# Shaping a nanobody against a Xanthomonadaceae protein

The starting design is a nanobody that lays its CDR3 loop along a strand of the target, a regulator of ribonuclease activity B domain-containing protein from Xanthomonadaceae. CDR3 side chains reach the neighbouring helices, while CDR1 and CDR2 meet a largely acidic surface alongside.

Target sequence: MITKEMMQAFFSDTRQKNIEAGESWSIDEVCRWSYFFVDEDGEALLPVAQHMESLGYTVVGITEPDGEEDPFFYLQVDKLEQHTPESLQARVEALYAIAEQFEIADYDGMNVVAA

Starting nanobody: EVQLVESGGGVVQPGGSLRLSCAASGFLLGPSAMYWYRQAAGIERELIASIARRRRTDYVKSVKGRFTISRDNSENTMYLQMNSLRAEDTGLYYCAKKFSMRFGNLSEPDGYAAYWGQGTLVTVSS

Folding the sequences together gives this model.
């Protein structure tokens, strides 16, 4: 169960890591958020990519990571946006619903960097 | 909403058997990598078994040959068949689904969130 507490911890950790690295950006601002969908069949991810693009995401691409114990393909989509722990939790649930709708294996996670 | 609900725990004698269930909602369990963990009192959860997206199963040495993962896609449910139970198998059993959260601008290890259920208690008593 992903909880609000886990999302709050992620935000706190990121703020601390930015301070330690001397970074000038904050996770609380508009950031580049990346979201990753996964399937064993890269072609199954194409309809998801089209759907996400229609929702305003930028499709970065579909890749197969090297050296994985279970080979699979990742679809990366990006969006410049601002999140709170609450809005990110809601986004995670919405992305899982999309994965379920398109019957792909999983919504795997996210990455955040400076805009 | 992603949810996992474990069931099927109970009290058994050494050498007995139990079958645990993990009912999933909010995602397709069948094509997902899924995990079983257990937690004895006072100890951190330990991974004991997994089933990969391509159906390959892996087990830790202490349970290999005694425990078996299976799935029922029509019920969106994973099972753990536990045979030849020992006192050391006593604990809370959790099914899990993993979720990655990354902070890609730094070299630090990624955070890793997992979906867990409430757990189901297995007691093996002599």
């Amino acid at each position: 169960m992903i909880t609000k507490e886990m999302m709050q911890a992620f935000f706190s950790d990121t703020r601390q890591k930015n301070i330690e690295a001397g970074e000038s950006w904050s996770i609380d601002e508009v950031c580049r958020w990346s979201y990753f969908f996964v399937d064993e069949d890269g072609e199954a991810l194409l309809p998801v990519a089209q759907h996400m693009e229609s929702l305003g995401y930028t499709v970065v691409g579909i890749t197969e990571p090297d050296g994985e114990e279970d080979p699979f393909f990742y679809l990366q989509v990006d969006k410049l946006e601002q999140h709170t722990p609450e809005s990110l939790q809601a986004r995670v649930e919405a992305l899982y619903a999309i994965a379920e709708q398109f019957e792909i294996a999983d919504y795997d996670g996210m990455n955040v960097v400076a805009a | 909403e992603v949810q996992l609900v474990e069931s099927g725990g109970g009290v058994v004698q050494p050498g007995g058997s139990l079958r645990l269930s993990c009912a999933a909602s909010g995602f397709l369990l069948g094509p997902s990598a899924m995990y079983w963990y257990r937690q004895a009192a006072g100890i951190e959860r330990e991974l004991i078994a997994s089933i990969a997206r391509r159906r390959r199963t892996d087990y830790v040495k202490s349970v290999k040959g005694r425990f078996t993962i299976s799935r029922d896609n029509s019920e969106n449910t994973m099972y753990l068949q536990m045979n030849s139970l020992r006192a050391e198998d006593t604990g809370l059993y959790y099914c899990a689904k993993k979720f990655s959260m990354r902070f890609g601008n730094l070299s630090e290890p990624d955070g890793y969130a997992a979906y867990w259920g409430q757990g189901t208690l297995v007691t093996v008593s002599s």

All structures and effects on binding here are computed from a model's assessment of the interface, not measured. Residues are numbered sequentially along each chain, without an antibody scheme. Every swap is in the binder, and each mutant is built on and compared with the current lead, the best design so far.

## 1. Positions 31 and 102

What follows from swapping proline 31 to alanine and arginine 102 to tyrosine? Pro31 rests on target Ala105, while Arg102 touches target Asn111 and pairs its backbone with Met110 and Val112.

The mutant ranks higher and becomes the current lead. Ala31 adds contact with target Phe72, and Tyr102 keeps the arginine's contacts. Neither swap can be credited alone.

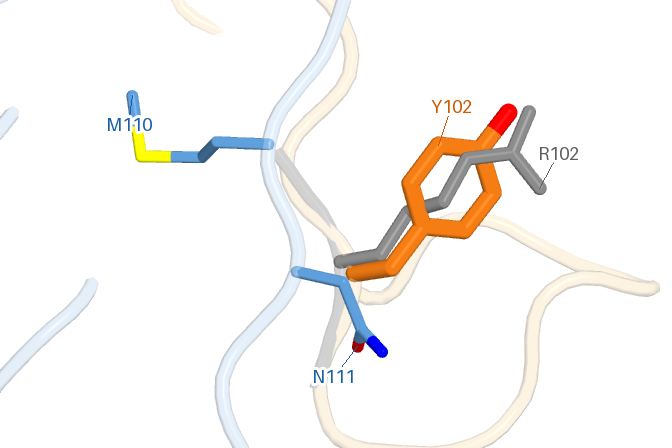
Arginine 102 (gray) to tyrosine (orange), with target Met110 and Asn111 in blue. These views use one predicted model apiece and draw its polar contacts as dashes; some don't hold up in repeat predictions, and the text doesn't count them.

## 2. Positions 103 and 107

Phe103 lies against target Thr14, Lys17, Asn18, Trp25 and Val112, while Ser107 has no lasting contact. How does phenylalanine 103 to asparagine fare alongside serine 107 to leucine?

The ranking is about level, and neither is kept. Asn103 touches target Phe10 and hydrogen-bonds with Thr14 and Lys17, perhaps offsetting the lost ring. Leu107 finds no steady partner.

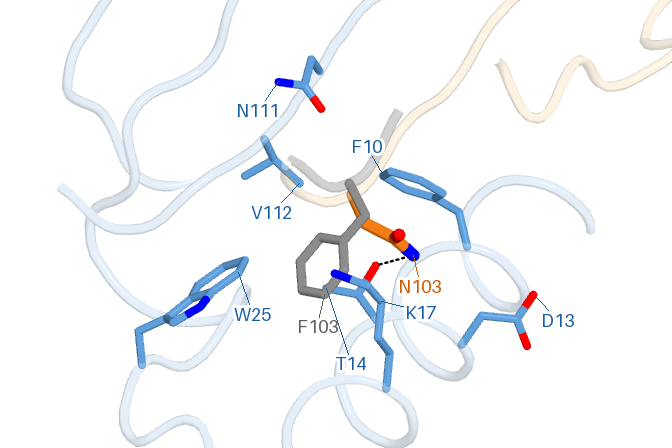
Phenylalanine 103 to asparagine, near target Phe10, Thr14 and Lys17.

## 3. Position 99

Phe99 nestles among target Ile2, Val92 and the stretch from Tyr107 to Met110. What does phenylalanine 99 to aspartate do?

The predicted loss is large, and Phe99 stays. No reliable binding pose emerges, probably because a small, charged group is a poor substitute for a ring in a mostly hydrophobic pocket.

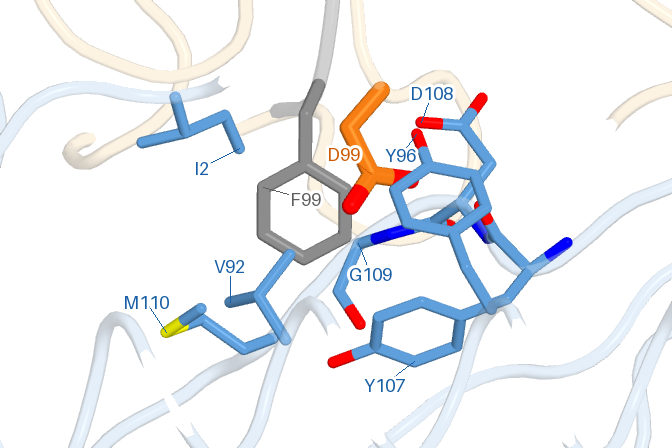
Phenylalanine 99 to aspartate, overlaid on the earlier pose, with target Ile2, Val92 and Tyr107.

## 4. Position 101

Met101 contacts target Met7, Phe10 and Met110. What comes of methionine 101 to leucine?

The swap is predicted to be tolerated, with no clear gain, so methionine remains. Leu101 touches only Phe10, but its similar size and hydrophobicity may suffice.

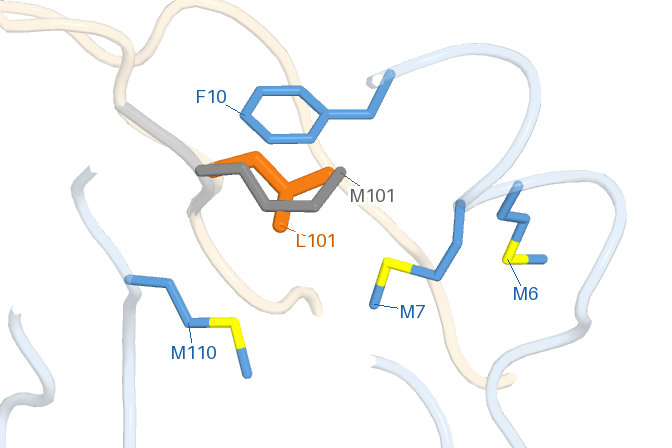
Methionine 101 to leucine, with target Met7, Phe10 and Met110.

## 5. Position 102

Tyr102 pairs with the target strand and leans on its Asn111. What happens when tyrosine 102 to phenylalanine removes the hydroxyl?

This mutant ranks lower and is dropped. Phe102 makes the same contacts, so they do not explain the result. Elsewhere, binder Arg53 trades a salt bridge with target Asp106 for one with Asp70.

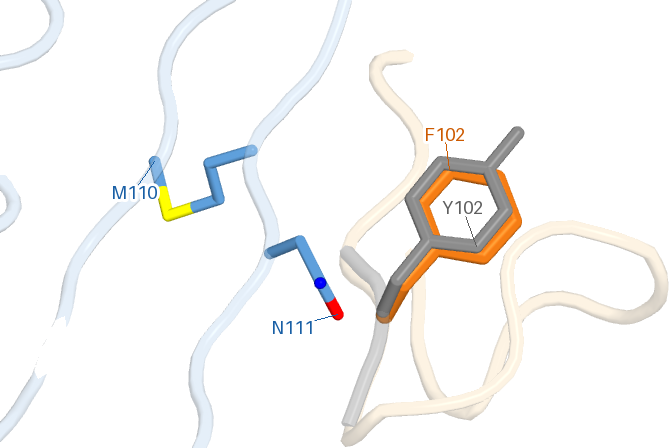
Tyrosine 102 to phenylalanine, beside target Met110 and Asn111.

## 6. Position 101

How does methionine 101 to tyrosine play out against target Met7, Phe10 and Met110?

It is predicted to destabilize the complex severely, and the current lead stands. The binder cannot be placed with confidence. A rigid, bulky ring may not fit where methionine and leucine do.

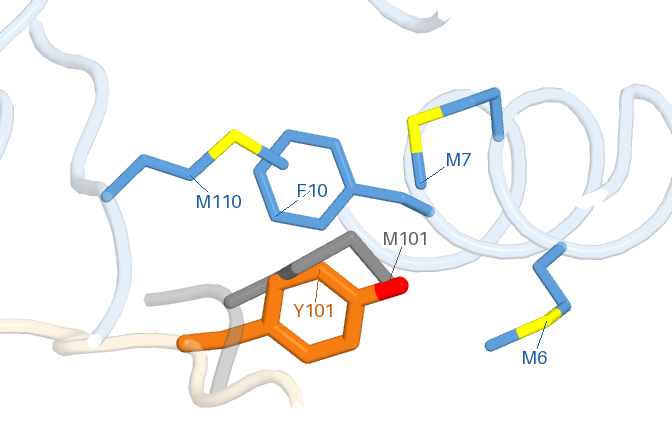
Methionine 101 to tyrosine, with target Met7, Phe10 and Met110.

## 7. Position 97

Lys97 forms a salt bridge with target Asp106 and both touches and hydrogen-bonds to Tyr96. What is the effect of lysine 97 to histidine?

The predicted effect is negative, so lysine stays. The pose is uncertain, but histidine, shorter and mostly uncharged, is unlikely to sustain the salt bridge.

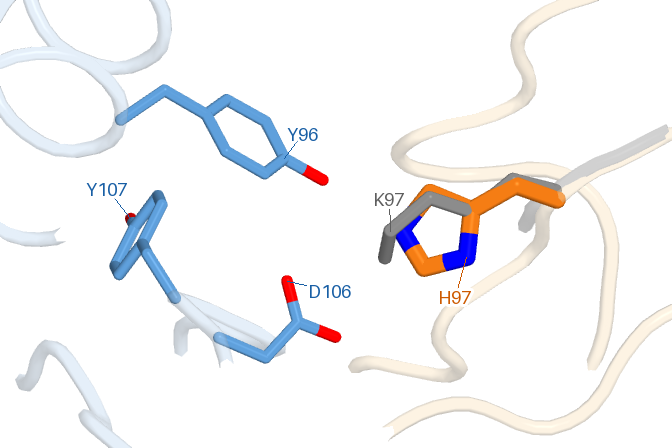
Lysine 97 to histidine, overlaid on the earlier pose, with target Tyr96 and Asp106.

## 8. Position 100

Ser100 hydrogen-bonds through its backbone to target Asp108 and Met110. Where does serine 100 to threonine rank?

It roughly ties with the current lead and is not adopted. Thr100 adds a hydrogen bond to Asp108, possibly offset by binder Tyr102 losing its backbone bond to target Val112.

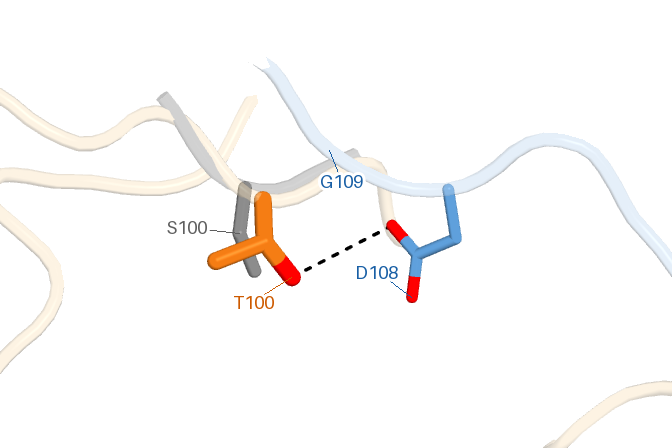
Serine 100 to threonine, beside target Asp108 and Gly109.

## 9. Position 27

Phe27, in CDR1, only grazes target Asp106. What does phenylalanine 27 to proline bring?

It brings a large predicted loss and is discarded. No dependable pose is found. So light a contact hardly explains this; the ring may support the loop's shape, or proline may distort its backbone.

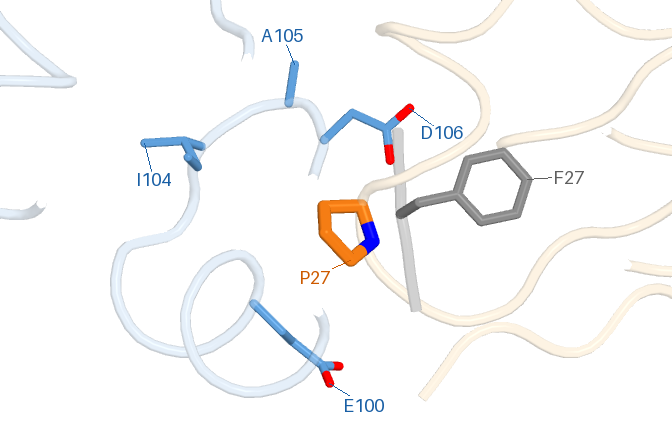
Phenylalanine 27 to proline, overlaid on the earlier pose, with target Ala105 and Asp106.

## 10. Positions 28 and 103

Leu28 touches target Ala105 and pairs with its backbone, while Phe103 covers the target patch around Thr14 and Trp25. What about leucine 28 to arginine with phenylalanine 103 to asparagine?

The pair is predicted to be advantageous, and both carry forward. Arg28 keeps the Ala105 contacts, forms salt bridges with target Asp39 and Glu40, and bonds to the Glu103 backbone. Asn103 hydrogen-bonds to target Thr14. Charge pairing is a plausible contributor, though Arg28 is not tested alone.

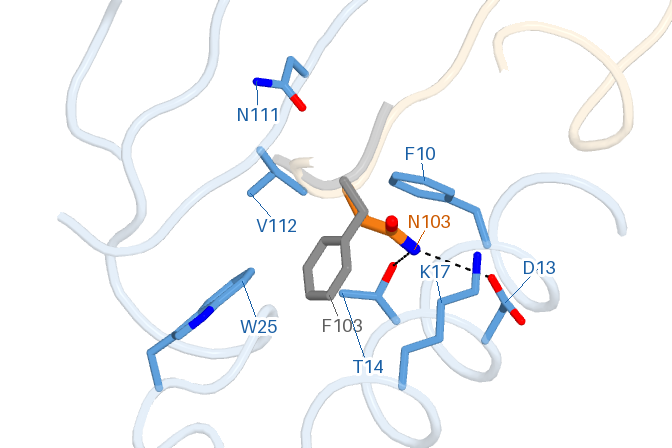
Phenylalanine 103 to asparagine, near target Phe10, Thr14 and Trp25.

## 11. Position 109

Pro109, in CDR3, has no consistent contact with the target. How does proline 109 to aspartate fare?

A predicted gain makes this the current lead. Asp109 has no steady partner either, but binder Tyr112 now meets target Met6, and binder Ser100 pairs with the backbone of target Asp108. The effect may be indirect, through loop shape.

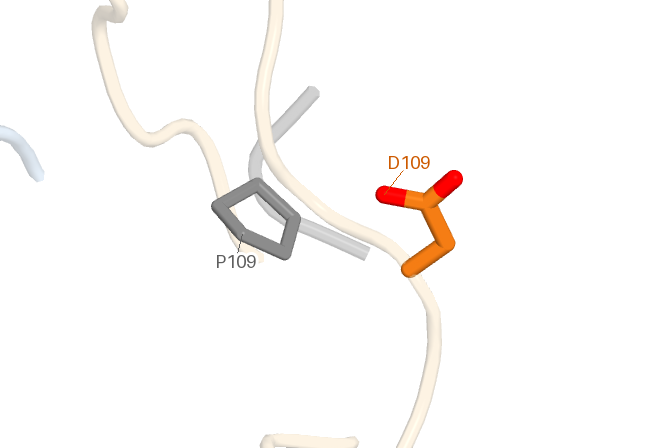
Proline 109 to aspartate, with the old binder overlaid on the new pose and no target residue near enough to draw.

## 12. Position 101

Met101 still sits against target Met7, Phe10 and Met110. What does methionine 101 to leucine do in this background?

The predicted effect is neutral, leaving the current lead in place. Leu101 reaches Phe10 and Met110 but not Met7, apparently an adequate hydrophobic substitute.

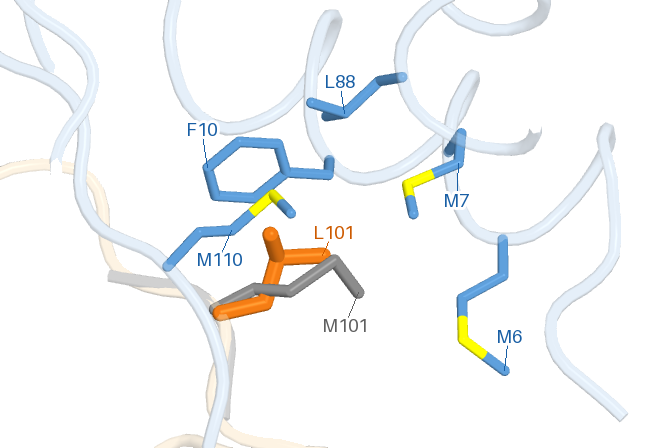
Methionine 101 to leucine, with target Phe10, Leu88 and Met110.

## 13. Position 100

Ser100 now pairs backbone to backbone with target Asp108 and Met110. What follows from serine 100 to isoleucine?

The swap is predicted to be damaging and is set aside. Ile100 preserves the pairing but presses on Asp108, whose carboxylate is probably ill served by a nonpolar neighbour.

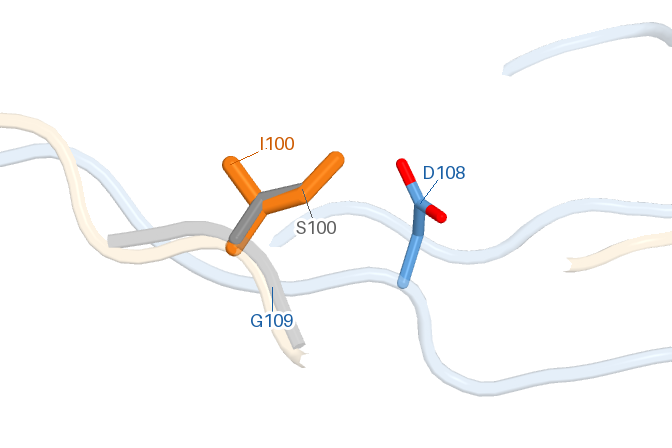
Serine 100 to isoleucine, beside target Asp108 and Gly109.

## 14. Positions 31 and 97

Ala31 touches target Phe72 and Ala105, and Lys97 holds target Tyr96 and Asp106. How do alanine 31 to methionine and lysine 97 to tyrosine fare together?

The mutant ranks far lower, and neither swap survives. Its pose is unresolved. Tyrosine cannot form lysine's salt bridge and methionine may crowd its site, but their effects cannot be separated.

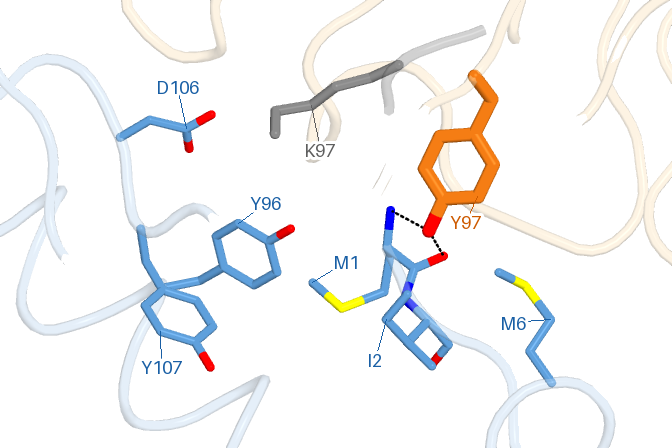
Lysine 97 to tyrosine, with target Ile2, Tyr96 and Asp106.

## 15. Position 100

With Ser100 bonded to the backbone of target Asp108 and Met110, what comes of serine 100 to asparagine?

It is predicted to stabilize the complex and joins the current lead. Asn100 hydrogen-bonds to both the side chain and backbone of Asp108 and keeps the Met110 pairing. Its amide may suit this polar spot better than a short hydroxyl group or isoleucine's hydrocarbon.

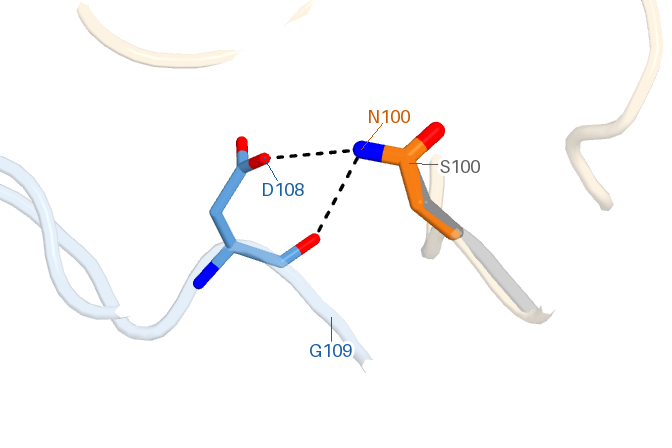
Serine 100 to asparagine, beside target Asp108 and Gly109.

## 16. Position 101

Next to the new Asn100, Met101 contacts target Met7, Phe10 and Met110. Where does methionine 101 to leucine rank now?

The ranking is essentially unchanged, and methionine is retained. Leu101 has the same partners, suggesting that either side chain fills this site.

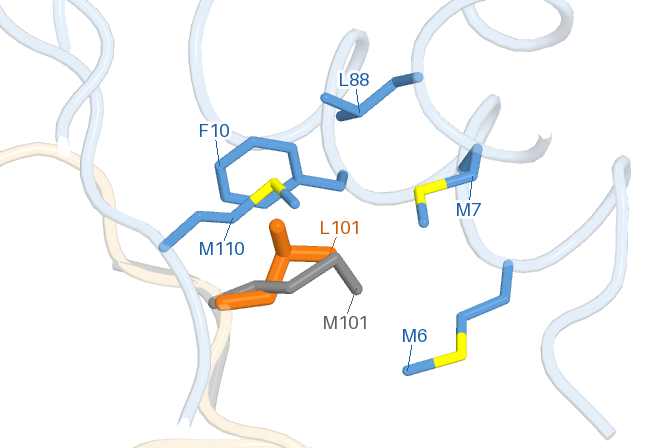
Methionine 101 to leucine, among target Met7, Phe10 and Met110.

## 17. Positions 28 and 53

Arg28 forms a salt bridge with target Asp39 and bonds to Glu103 and Ala105. Binder Arg53 lies on target Phe72 and Tyr74 and bridges to Asp108. What results from arginine 28 to asparagine with arginine 53 to isoleucine?

The predicted effect is strongly negative, so both arginines stay. Asn28 keeps only the Ala105 contacts, and Ile53 merely brushes target Glu40. Losing positive charge against an acidic surface is the likely cause, though each swap's share is unknown.

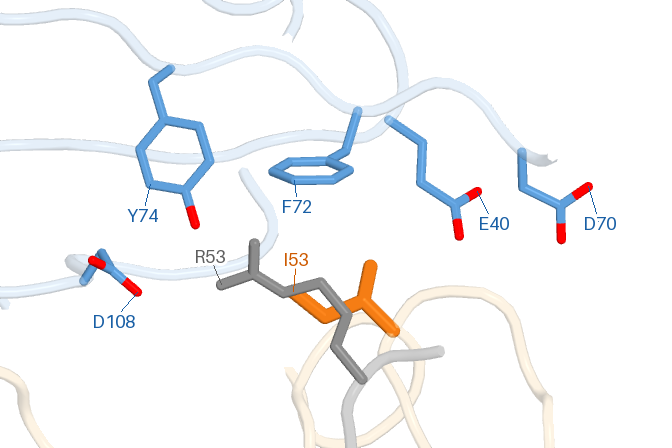
Arginine 53 to isoleucine, with target Glu40, Phe72, Tyr74 and Asp108.

## The resulting design

Mutant 15 is the best overall, ranking far higher than the start, with a moderately confident predicted interface. Its new residues are Arg28, Ala31, Asn100, Tyr102, Asn103 and Asp109.

Final sequence: EVQLVESGGGVVQPGGSLRLSCAASGFRLGASAMYWYRQAAGIERELIASIARRRRTDYVKSVKGRFTISRDNSENTMYLQMNSLRAEDTGLYYCAKKFNMYNGNLSEDDGYAAYWGQGTLVTVSS

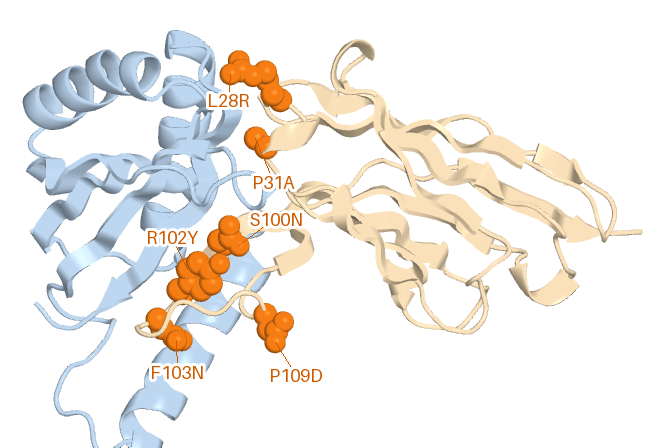
The final complex, with the target pale blue, the binder pale orange and the changed side chains as orange spheres.

## What this target wants

The predictions favor a CDR3 that pairs with the target strand from Asp108 to Val112 and fills the hydrophobic sites beside it, with phenylalanine at binder position 99 and methionine or leucine at 101. They prefer asparagine at 100, tyrosine over phenylalanine at 102 and aspartate over proline at 109, while 103 accepts phenylalanine or asparagine.

Around that core they favor positive charge, with binder Arg28, Arg53 and Lys97 facing target Asp39, Asp108 and Asp106 respectively. In the binder, they argue against aspartate at 99, tyrosine at 101, isoleucine at 100 and proline at 27, and against giving up Lys97 or the pair of arginines.